Researcher: The target is a bacterial antibiotic biosynthesis monooxygenase, or possibly one domain of it, and the binder is a 94-residue minibinder.

Target sequence: MIVVVFRNRLREGIEKAYKDEAQAMSVIAREMPGYISHKSFTADDGERVTIVEYESEAAVRAWARDPRHVAAKRLGRKEFYSEYKVQICSLTREGRFARE

Starting binder: SASELMKDLTPEQKAFVEEAAAKTIKALKGDVKKKGVIAQKKLKKHIEQYAKEAKAKFGGGKLSDKTLELIEDAIDYLVVEALEELQSKLAANQ

Modelled complex:
């Protein structure tokens, strides 16, 4: 399993446009082979993180090469992000807890 | 390989994309080594220049706006993929 950690900060005044683009990409990503999940969080200082899970490195590469995602990533660098960092990690161990 | 991304490009257009990406990677490597980041203003400037060259080379009534966007996106993808690979190697060296 591959875990992708995408940390970013948005430019000012584009939050609505970013939200619309992110929603459109979420719809497509859920249909990609090997997609497991994603969730986004915003820290108190405004930094954002999206955590994405994929079955395999091949699934990550397939999504990275999808023309719709490539166009969205280019748009993000051009218009939405002031900075970002992406980390692509292999899962080495997982534990879970949920209260009954 | 970006074969799926470029599947609708002609062989000549694919060759143009690959050459443009290689030149742009060479031009931006220094900033990655020194600053650890991809110089977004330089990347944008290079892609804009190659878009003008693509229009001149392929624009004899055959180059749609959609095809031009695919060329630009493919150059951007190849450059960023290569530079992020360089960033990963530099980070691993600590």
């Amino acid at each position: 399993m591959i875990v992708v950690v995408f940390r970013n900060r948005l430019r000012e005044g584009i939050e609505k446009a970013y939200k619309d683009e992110a929603q459109a990409m979420s719809v497509i990503a859920r249909e990609m082979p090997g997609y497991i999940s994603h969730k986004s969080f915003t820290a108190d200082d405004g930094e954002r993180v999206t955590i994405v899970e994929y079955e395999s490195e091949a699934a990550v590469r397939a999504w990275a090469r999808d023309p719709r995602h490539v166009a969205a990533k280019r748009l993000g660098r051009k218009e939405f992000y002031s900075e970002y960092k992406v980390q692509i990690c292999s899962l080495t161990r997982e534990g879970r807890f949920a209260r009954e | 390989s970006a074969s799926e991304l470029m599947k609708d490009l002609t062989p000549e257009q694919k060759a143009f994309v690959e050459e443009a990406a290689a030149k742009t990677i060479k031009a931006l490597k220094g900033d990655v080594k020194k600053k650890g980041v991809i110089a977004q203003k330089k990347l944008k400037k290079h892609i804009e220049q190659y878009a003008k060259e693509a229009k001149a080379k392929f624009g004899g009534g055959k180059l749609s706006d959609k095809t031009l966007e695919l060329i630009e996106d493919a150059i951007d993808y190849l450059v960023v993929e290569a530079l992020e690979e360089l960033q990963s190697k530099l980070a691993a060296n600590q």

What is the site like?

Modeller: It is mostly helical and positively charged, with Arg65, Arg74, Arg77 and Lys78 alongside nonpolar Pro67, Val70 and Ala71. All structures and binding effects here come from a structure prediction model's assessment of the interface, not from measurement.

On the binder's third helix, Glu72 and Asp73 form salt bridges with target Arg74, and Asp76 with target Arg77. Binder Leu5 and Tyr77 both rest against target Val70.

Researcher: The first round puts lysine in place of binder Glu72, which lies against target Arg74 and pairs with its charge. Would predicted binding differ?

Modeller: Yes, it is weaker. Lysine still touches that arginine, and binder Glu69 picks up a salt bridge to it, but repulsion between the positive charges probably outweighs this.

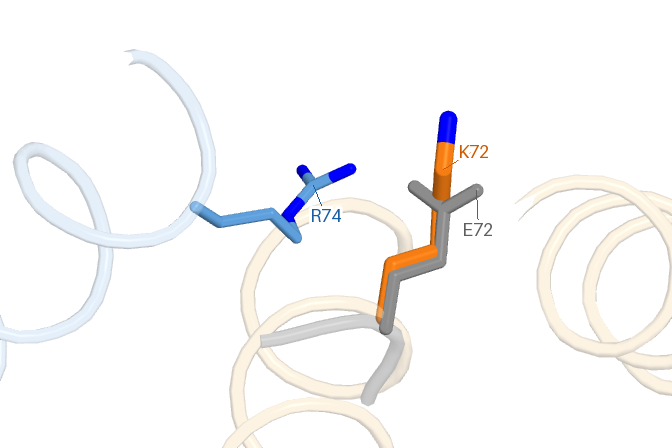
Lysine (orange) in place of binder Glu72 (gray), with target Arg74 (blue). Each close-up shows one of several predicted models, with close polar atoms joined by dashes; some don't hold up in repeat predictions, and the text doesn't count them.

Researcher: Binder Val80, on the third helix, contacts target Arg77. Does glutamine in its place make a stronger predicted binder?

Modeller: No, a weaker one. Glutamine keeps the contact, but binder Gln40 and Glu72 lose their packing against target Arg77 and Arg74, respectively. A longer, polar side chain may unsettle its neighbours.

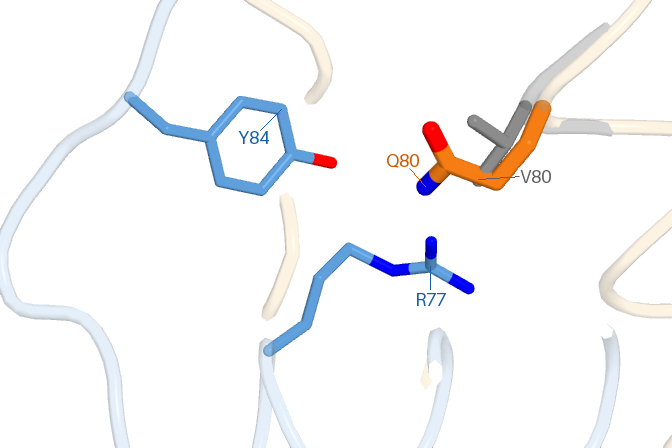
Glutamine in place of binder Val80, with target Arg77 and Tyr84.

Researcher: Lys7, in the binder's opening loop, has no steady target contact. Does tryptophan in its place leave binding intact?

Modeller: Yes, and predicted binding improves, making this the current lead. Tryptophan hydrogen-bonds to the backbone of target Arg65 and covers target Pro67 and Val70, probably burying that nonpolar patch well. Binder Leu5 moves from the patch to Arg65, binder Glu4 gains a salt bridge there, and binder Gln40 leaves target Arg77.

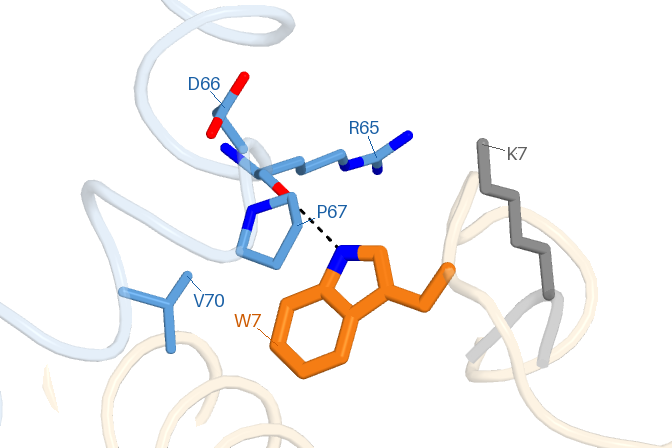
Tryptophan in place of binder Lys7, with target Arg65, Asp66, Pro67 and Val70.

Researcher: What is expected from tryptophan in place of binder Glu69, a third-helix residue that grazes target Arg74?

Modeller: Binding is likely much impaired relative to the current lead. The binder cannot be placed reliably, so contacts offer no explanation. Added bulk or lost negative charge could be responsible.

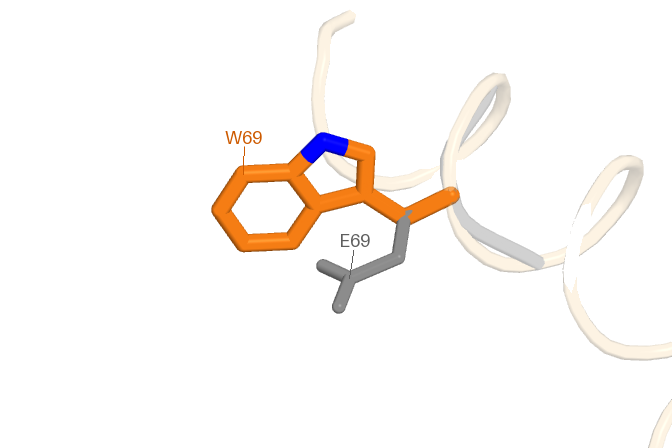
Tryptophan in place of binder Glu69, with the variant laid onto the earlier design's pose.

Researcher: Binder Asp73 touches target Ala71 and bridges to target Arg74. Is isoleucine in its place likely to strengthen binding?

Modeller: No, it is predicted to weaken it greatly. No dependable arrangement of the complex emerges. Isoleucine cannot form the salt bridge, which may be an anchor.

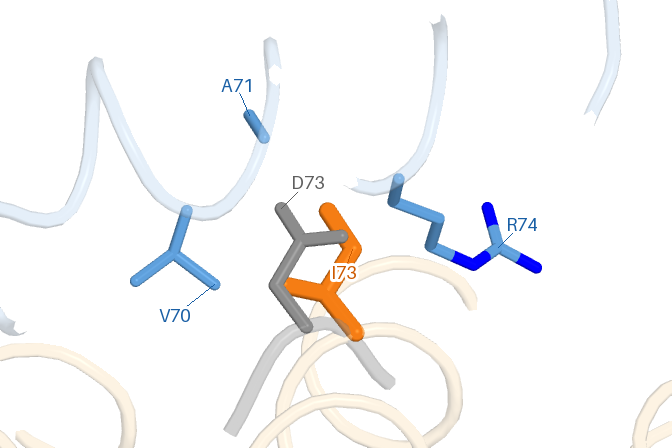
Isoleucine in place of binder Asp73, with target Val70, Ala71 and Arg74.

Researcher: Further along that helix, binder Glu84 brushes the target's strand residues Tyr84 and Val86. Would leucine in its place alter predicted binding?

Modeller: Yes, it weakens. Leucine finds no steady partner, though binder Gln40 returns to target Arg77. Losing an acid near a positive site may be the cost.

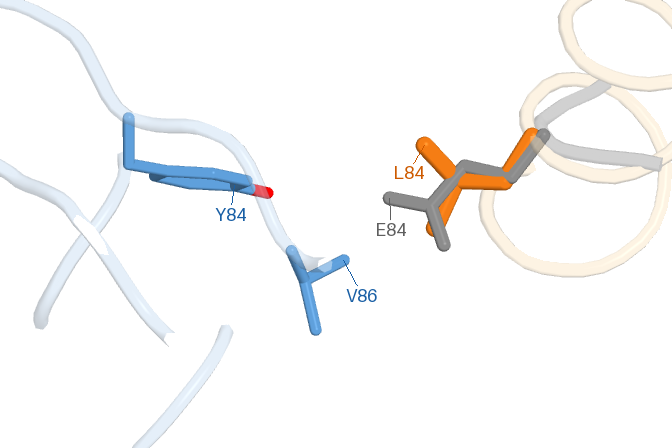
Leucine in place of binder Glu84, with target Tyr84 and Val86.

Researcher: Binder Trp7 holds the target's Arg65 backbone, Pro67 and Val70. Is the variant with tyrosine in its place expected to bind more strongly?

Modeller: No, more weakly. Tyrosine makes no lasting contact, binder Leu5 slides back to the nonpolar patch, and binder Glu4 loses its salt bridge. An aromatic ring alone is apparently insufficient.

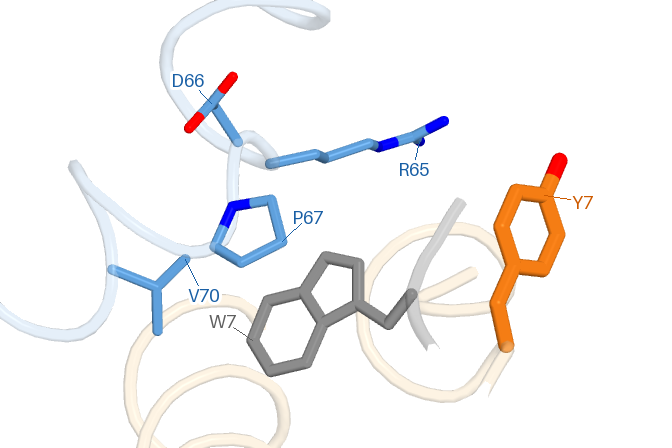
Tyrosine in place of binder Trp7, with target Arg65, Asp66, Pro67 and Val70.

Researcher: Binder Leu70, on the third helix, only skims target Pro67. Does tyrosine in its place preserve binding?

Modeller: Yes, predicted binding is essentially untouched, and the current lead keeps leucine. Tyrosine skims the same proline, so its ring seems to add little. Binder Glu84 gains a hydrogen bond to target Tyr84, while binder Glu72 loses packing against target Arg74.

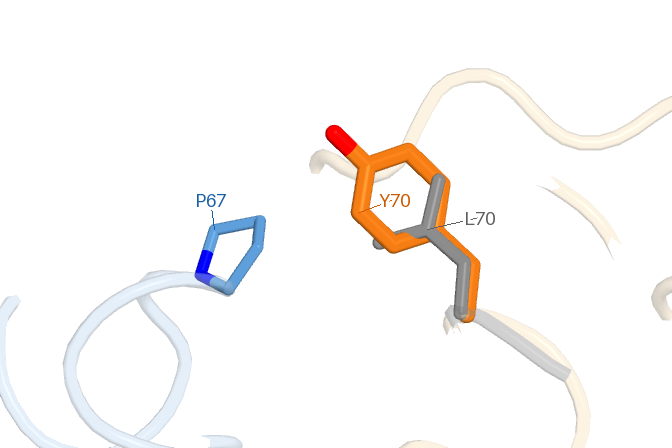
Tyrosine in place of binder Leu70, with target Pro67.

Researcher: What is the forecast for glycine in place of binder Glu72, the salt-bridge partner of target Arg74?

Modeller: Binding is likely impaired. Glycine hardly reaches the arginine and also tends to destabilize helices. Since lysine also does worse here, the missing acid is a plausible common cause.

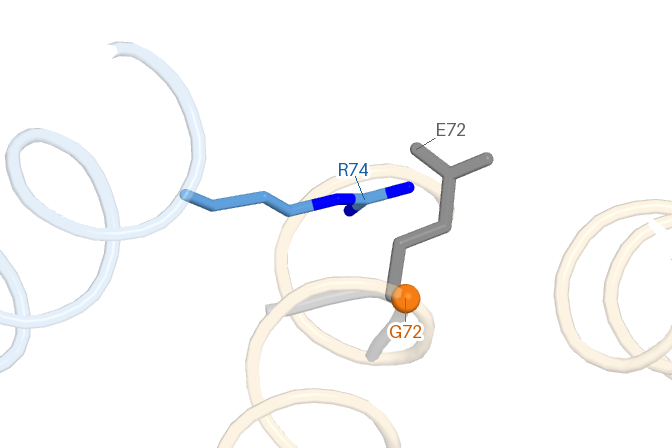
Glycine in place of binder Glu72, with target Arg74.

Researcher: Binder Tyr77 hydrogen-bonds to target Arg65 and lies against it and target Val70. Is glutamine in its place likely to strengthen binding?

Modeller: No, the mutation is predicted to be neutral and is not kept. Glutamine still touches Val70 and hydrogen-bonds to the target's Ala64 backbone and Lys73. Binder Glu81 gains packing and a salt bridge with Arg65, perhaps compensating for the ring.

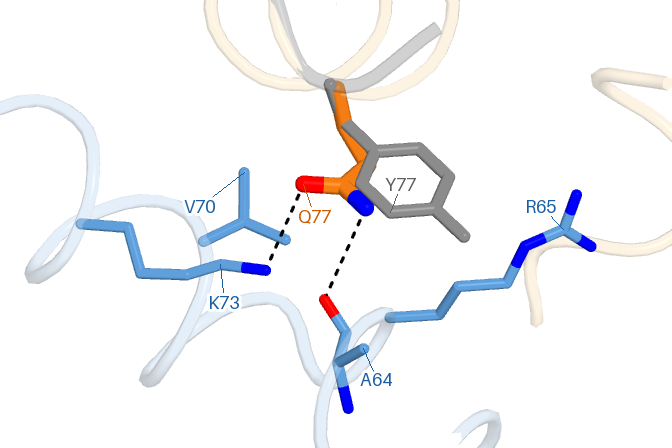
Glutamine in place of binder Tyr77, with target Ala64, Arg65, Val70 and Lys73.

Researcher: Would asparagine in place of binder Leu70, at the fringe of target Pro67, change modelled binding?

Modeller: Yes, it is weaker. Asparagine has no steady contact, and binder Glu4 loses its bridge to target Arg65. As tyrosine is tolerated, this position may need a large, mostly nonpolar side chain.

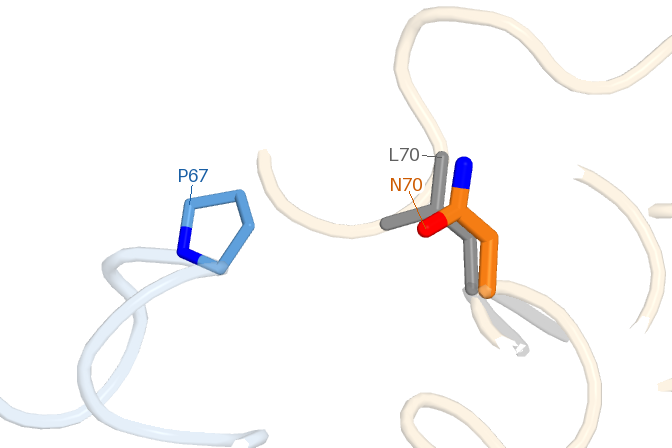
Asparagine in place of binder Leu70, with target Pro67.

Researcher: Does tryptophan in place of binder Tyr77, against target Arg65 and Val70, give a stronger predicted binder?

Modeller: No, a far weaker one. Tryptophan touches both but trades the Arg65 hydrogen bond for one to the target's Ala64 backbone, and binder Glu72 loses packing against target Arg74. These changes hardly explain so large a drop; the bigger ring may fit poorly.

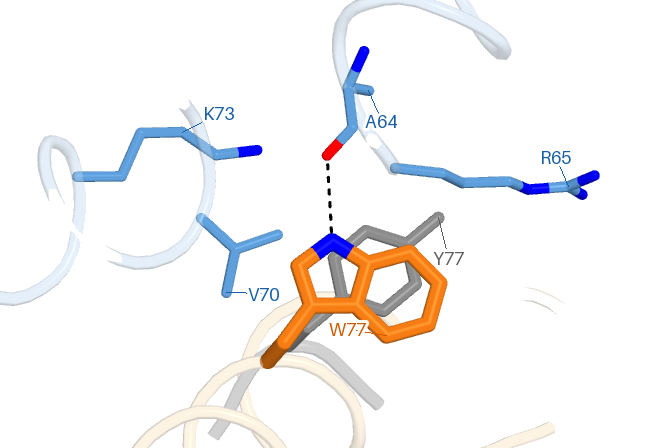
Tryptophan in place of binder Tyr77, with target Ala64, Arg65, Val70 and Lys73.

Researcher: Binder Asp76 rests on target Arg74 and pairs with target Arg77. Does tyrosine in its place leave binding intact?

Modeller: No, predicted binding is severely impaired. The binder's placement becomes uncertain. A bulky, neutral ring probably cannot replace a small acid beside two arginines.

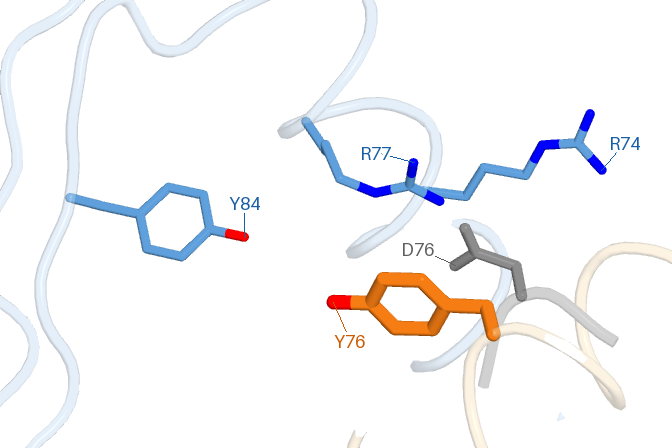
Tyrosine in place of binder Asp76, with target Arg74, Arg77 and Tyr84.

Researcher: What should we expect from glycine in place of binder Leu5, the loop residue leaning on target Arg65?

Modeller: Predicted binding is comparable, so leucine stays. That contact and binder Glu4's salt bridge disappear, but binder Met6 settles against target Asp66 and Pro67. The loop seems able to compensate.

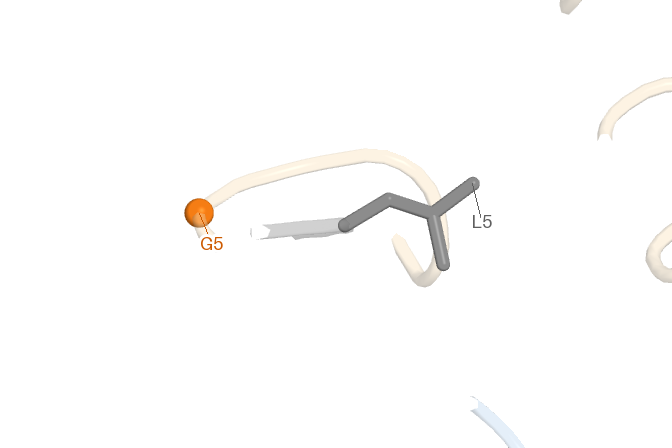
Glycine in place of binder Leu5, with the old binder laid onto the new pose.

Researcher: Binder Trp7 spans the target's Arg65 backbone, Pro67 and Val70. Is isoleucine in its place likely to strengthen binding?

Modeller: No, the prediction is weaker binding. As with tyrosine, the position disengages, binder Leu5 returns to the patch and binder Glu4 loses its bridge. Tryptophan's reach and ring NH probably matter more than hydrophobicity alone.

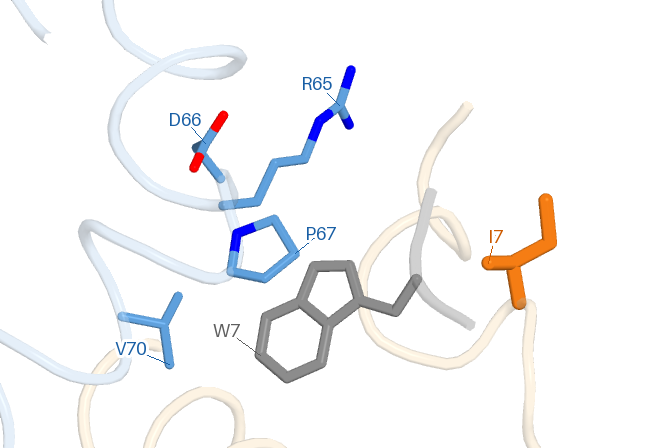
Isoleucine in place of binder Trp7, with target Arg65, Asp66, Pro67 and Val70.

Researcher: Lys44, on the binder's second helix, has no steady target partner. Would glutamate in its place affect predicted binding?

Modeller: Yes, it is stronger, and this becomes the current lead. Glutamate just reaches target Lys78, while binder Gln40 gains packing and a hydrogen bond with target Arg77. Better charge matching probably outweighs the accompanying loss of binder Trp7's packing and Glu4's salt bridge.

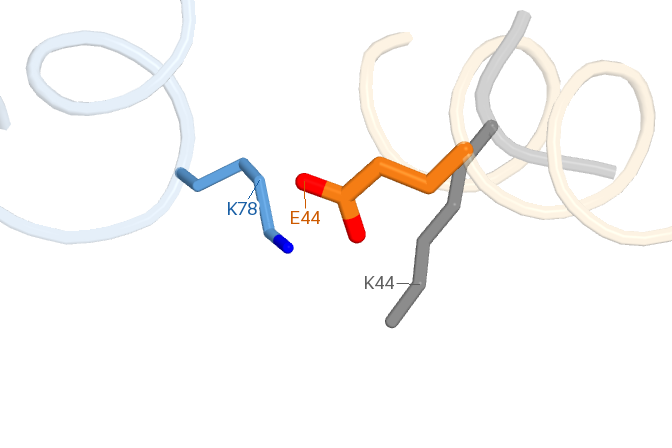
Glutamate in place of binder Lys44, with target Lys78.

Researcher: With tyrosine in place of binder Gln40, that second-helix partner of target Arg77, is predicted binding stronger?

Modeller: No, far weaker. Tyrosine keeps the packing but loses the hydrogen bond, which may matter. Yet binder Glu44 gains salt bridges to target Arg74 and Arg77, so contacts explain this only partly.

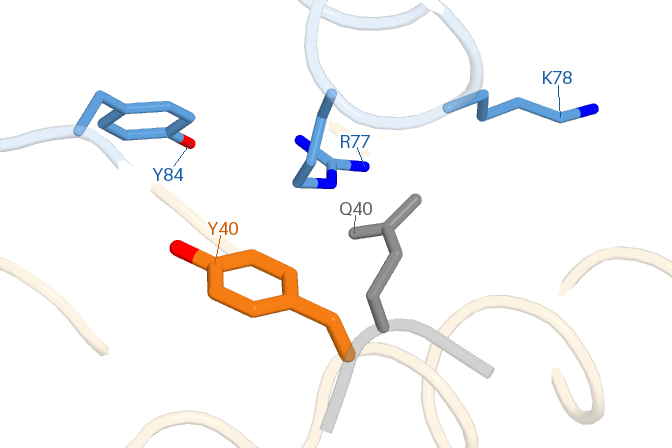
Tyrosine in place of binder Gln40, with target Arg77, Lys78 and Tyr84.

Researcher: Binder Ser1 hydrogen-bonds to the target's Arg65 backbone in the starting design but has no steady contact now. Does glutamine in its place preserve binding?

Modeller: Yes, and predicted binding improves, so the mutation joins the current lead. Glutamine has no steady contact either, but binder Trp7 regains its hold on the target's Arg65 backbone, Pro67 and Val70. The effect is presumably indirect, through the loop's shape.

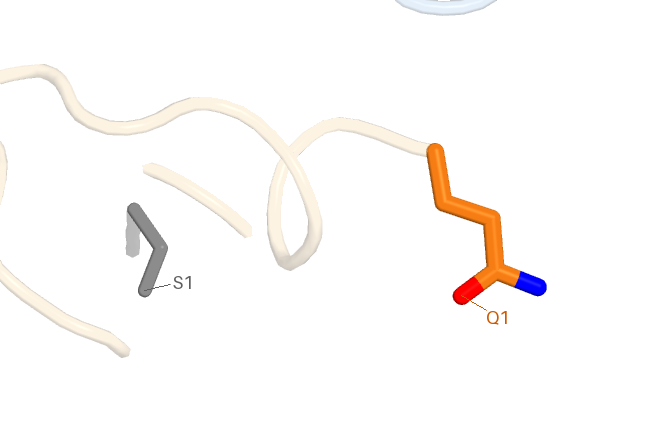
Glutamine in place of binder Ser1, with the old binder laid onto the new pose.

Researcher: Binder Glu44 now sits against target Lys78. What is expected from aspartate in its place?

Modeller: Binding is likely impaired relative to the current lead. Aspartate keeps the charge but scarcely reaches the lysine, suggesting that length counts too.

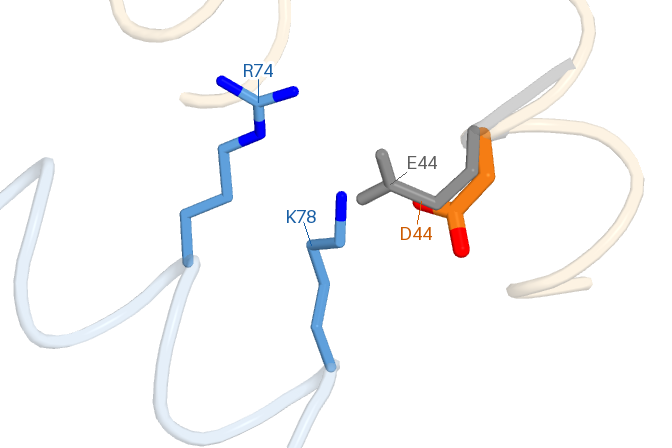
Aspartate in place of binder Glu44, with target Arg74 and Lys78.

Researcher: Which design comes out best overall?

Modeller: The one with glutamine in place of Ser1, tryptophan in place of Lys7 and glutamate in place of Lys44. It is predicted to bind far better than the start, with a confidently modelled interface.

Final binder: QASELMWDLTPEQKAFVEEAAAKTIKALKGDVKKKGVIAQKKLEKHIEQYAKEAKAKFGGGKLSDKTLELIEDAIDYLVVEALEELQSKLAANQ

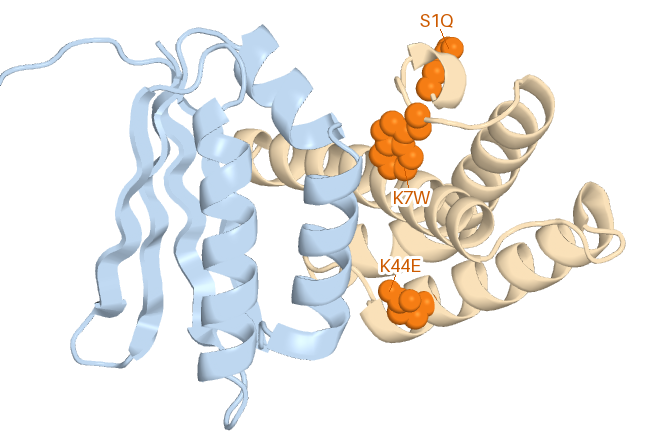
The final complex, with the target pale blue, the binder pale orange and side chains that differ from the start as orange spheres.

Researcher: What does this target want from a binder?

Modeller: The predictions favor acids facing its positive residues: binder Glu72 and Asp73 at target Arg74, binder Asp76 at target Arg77, and binder Glu44, long enough to reach target Lys78. They also favor binder Gln40 hydrogen-bonding to Arg77, and binder Trp7 covering target Pro67 and Val70, apparently helped by binder Gln1.

Elsewhere on the binder, position 77 accepts tyrosine or glutamine, position 70 leucine or tyrosine, and position 5 even glycine. The predictions argue against removing acids, even peripheral Glu69 and Glu84, against glutamine at 80 or asparagine at 70, and against tyrosine or isoleucine at 7. Above all, they disfavor isoleucine at 73, tyrosine at 40 or 76, and tryptophan at 69 or 77.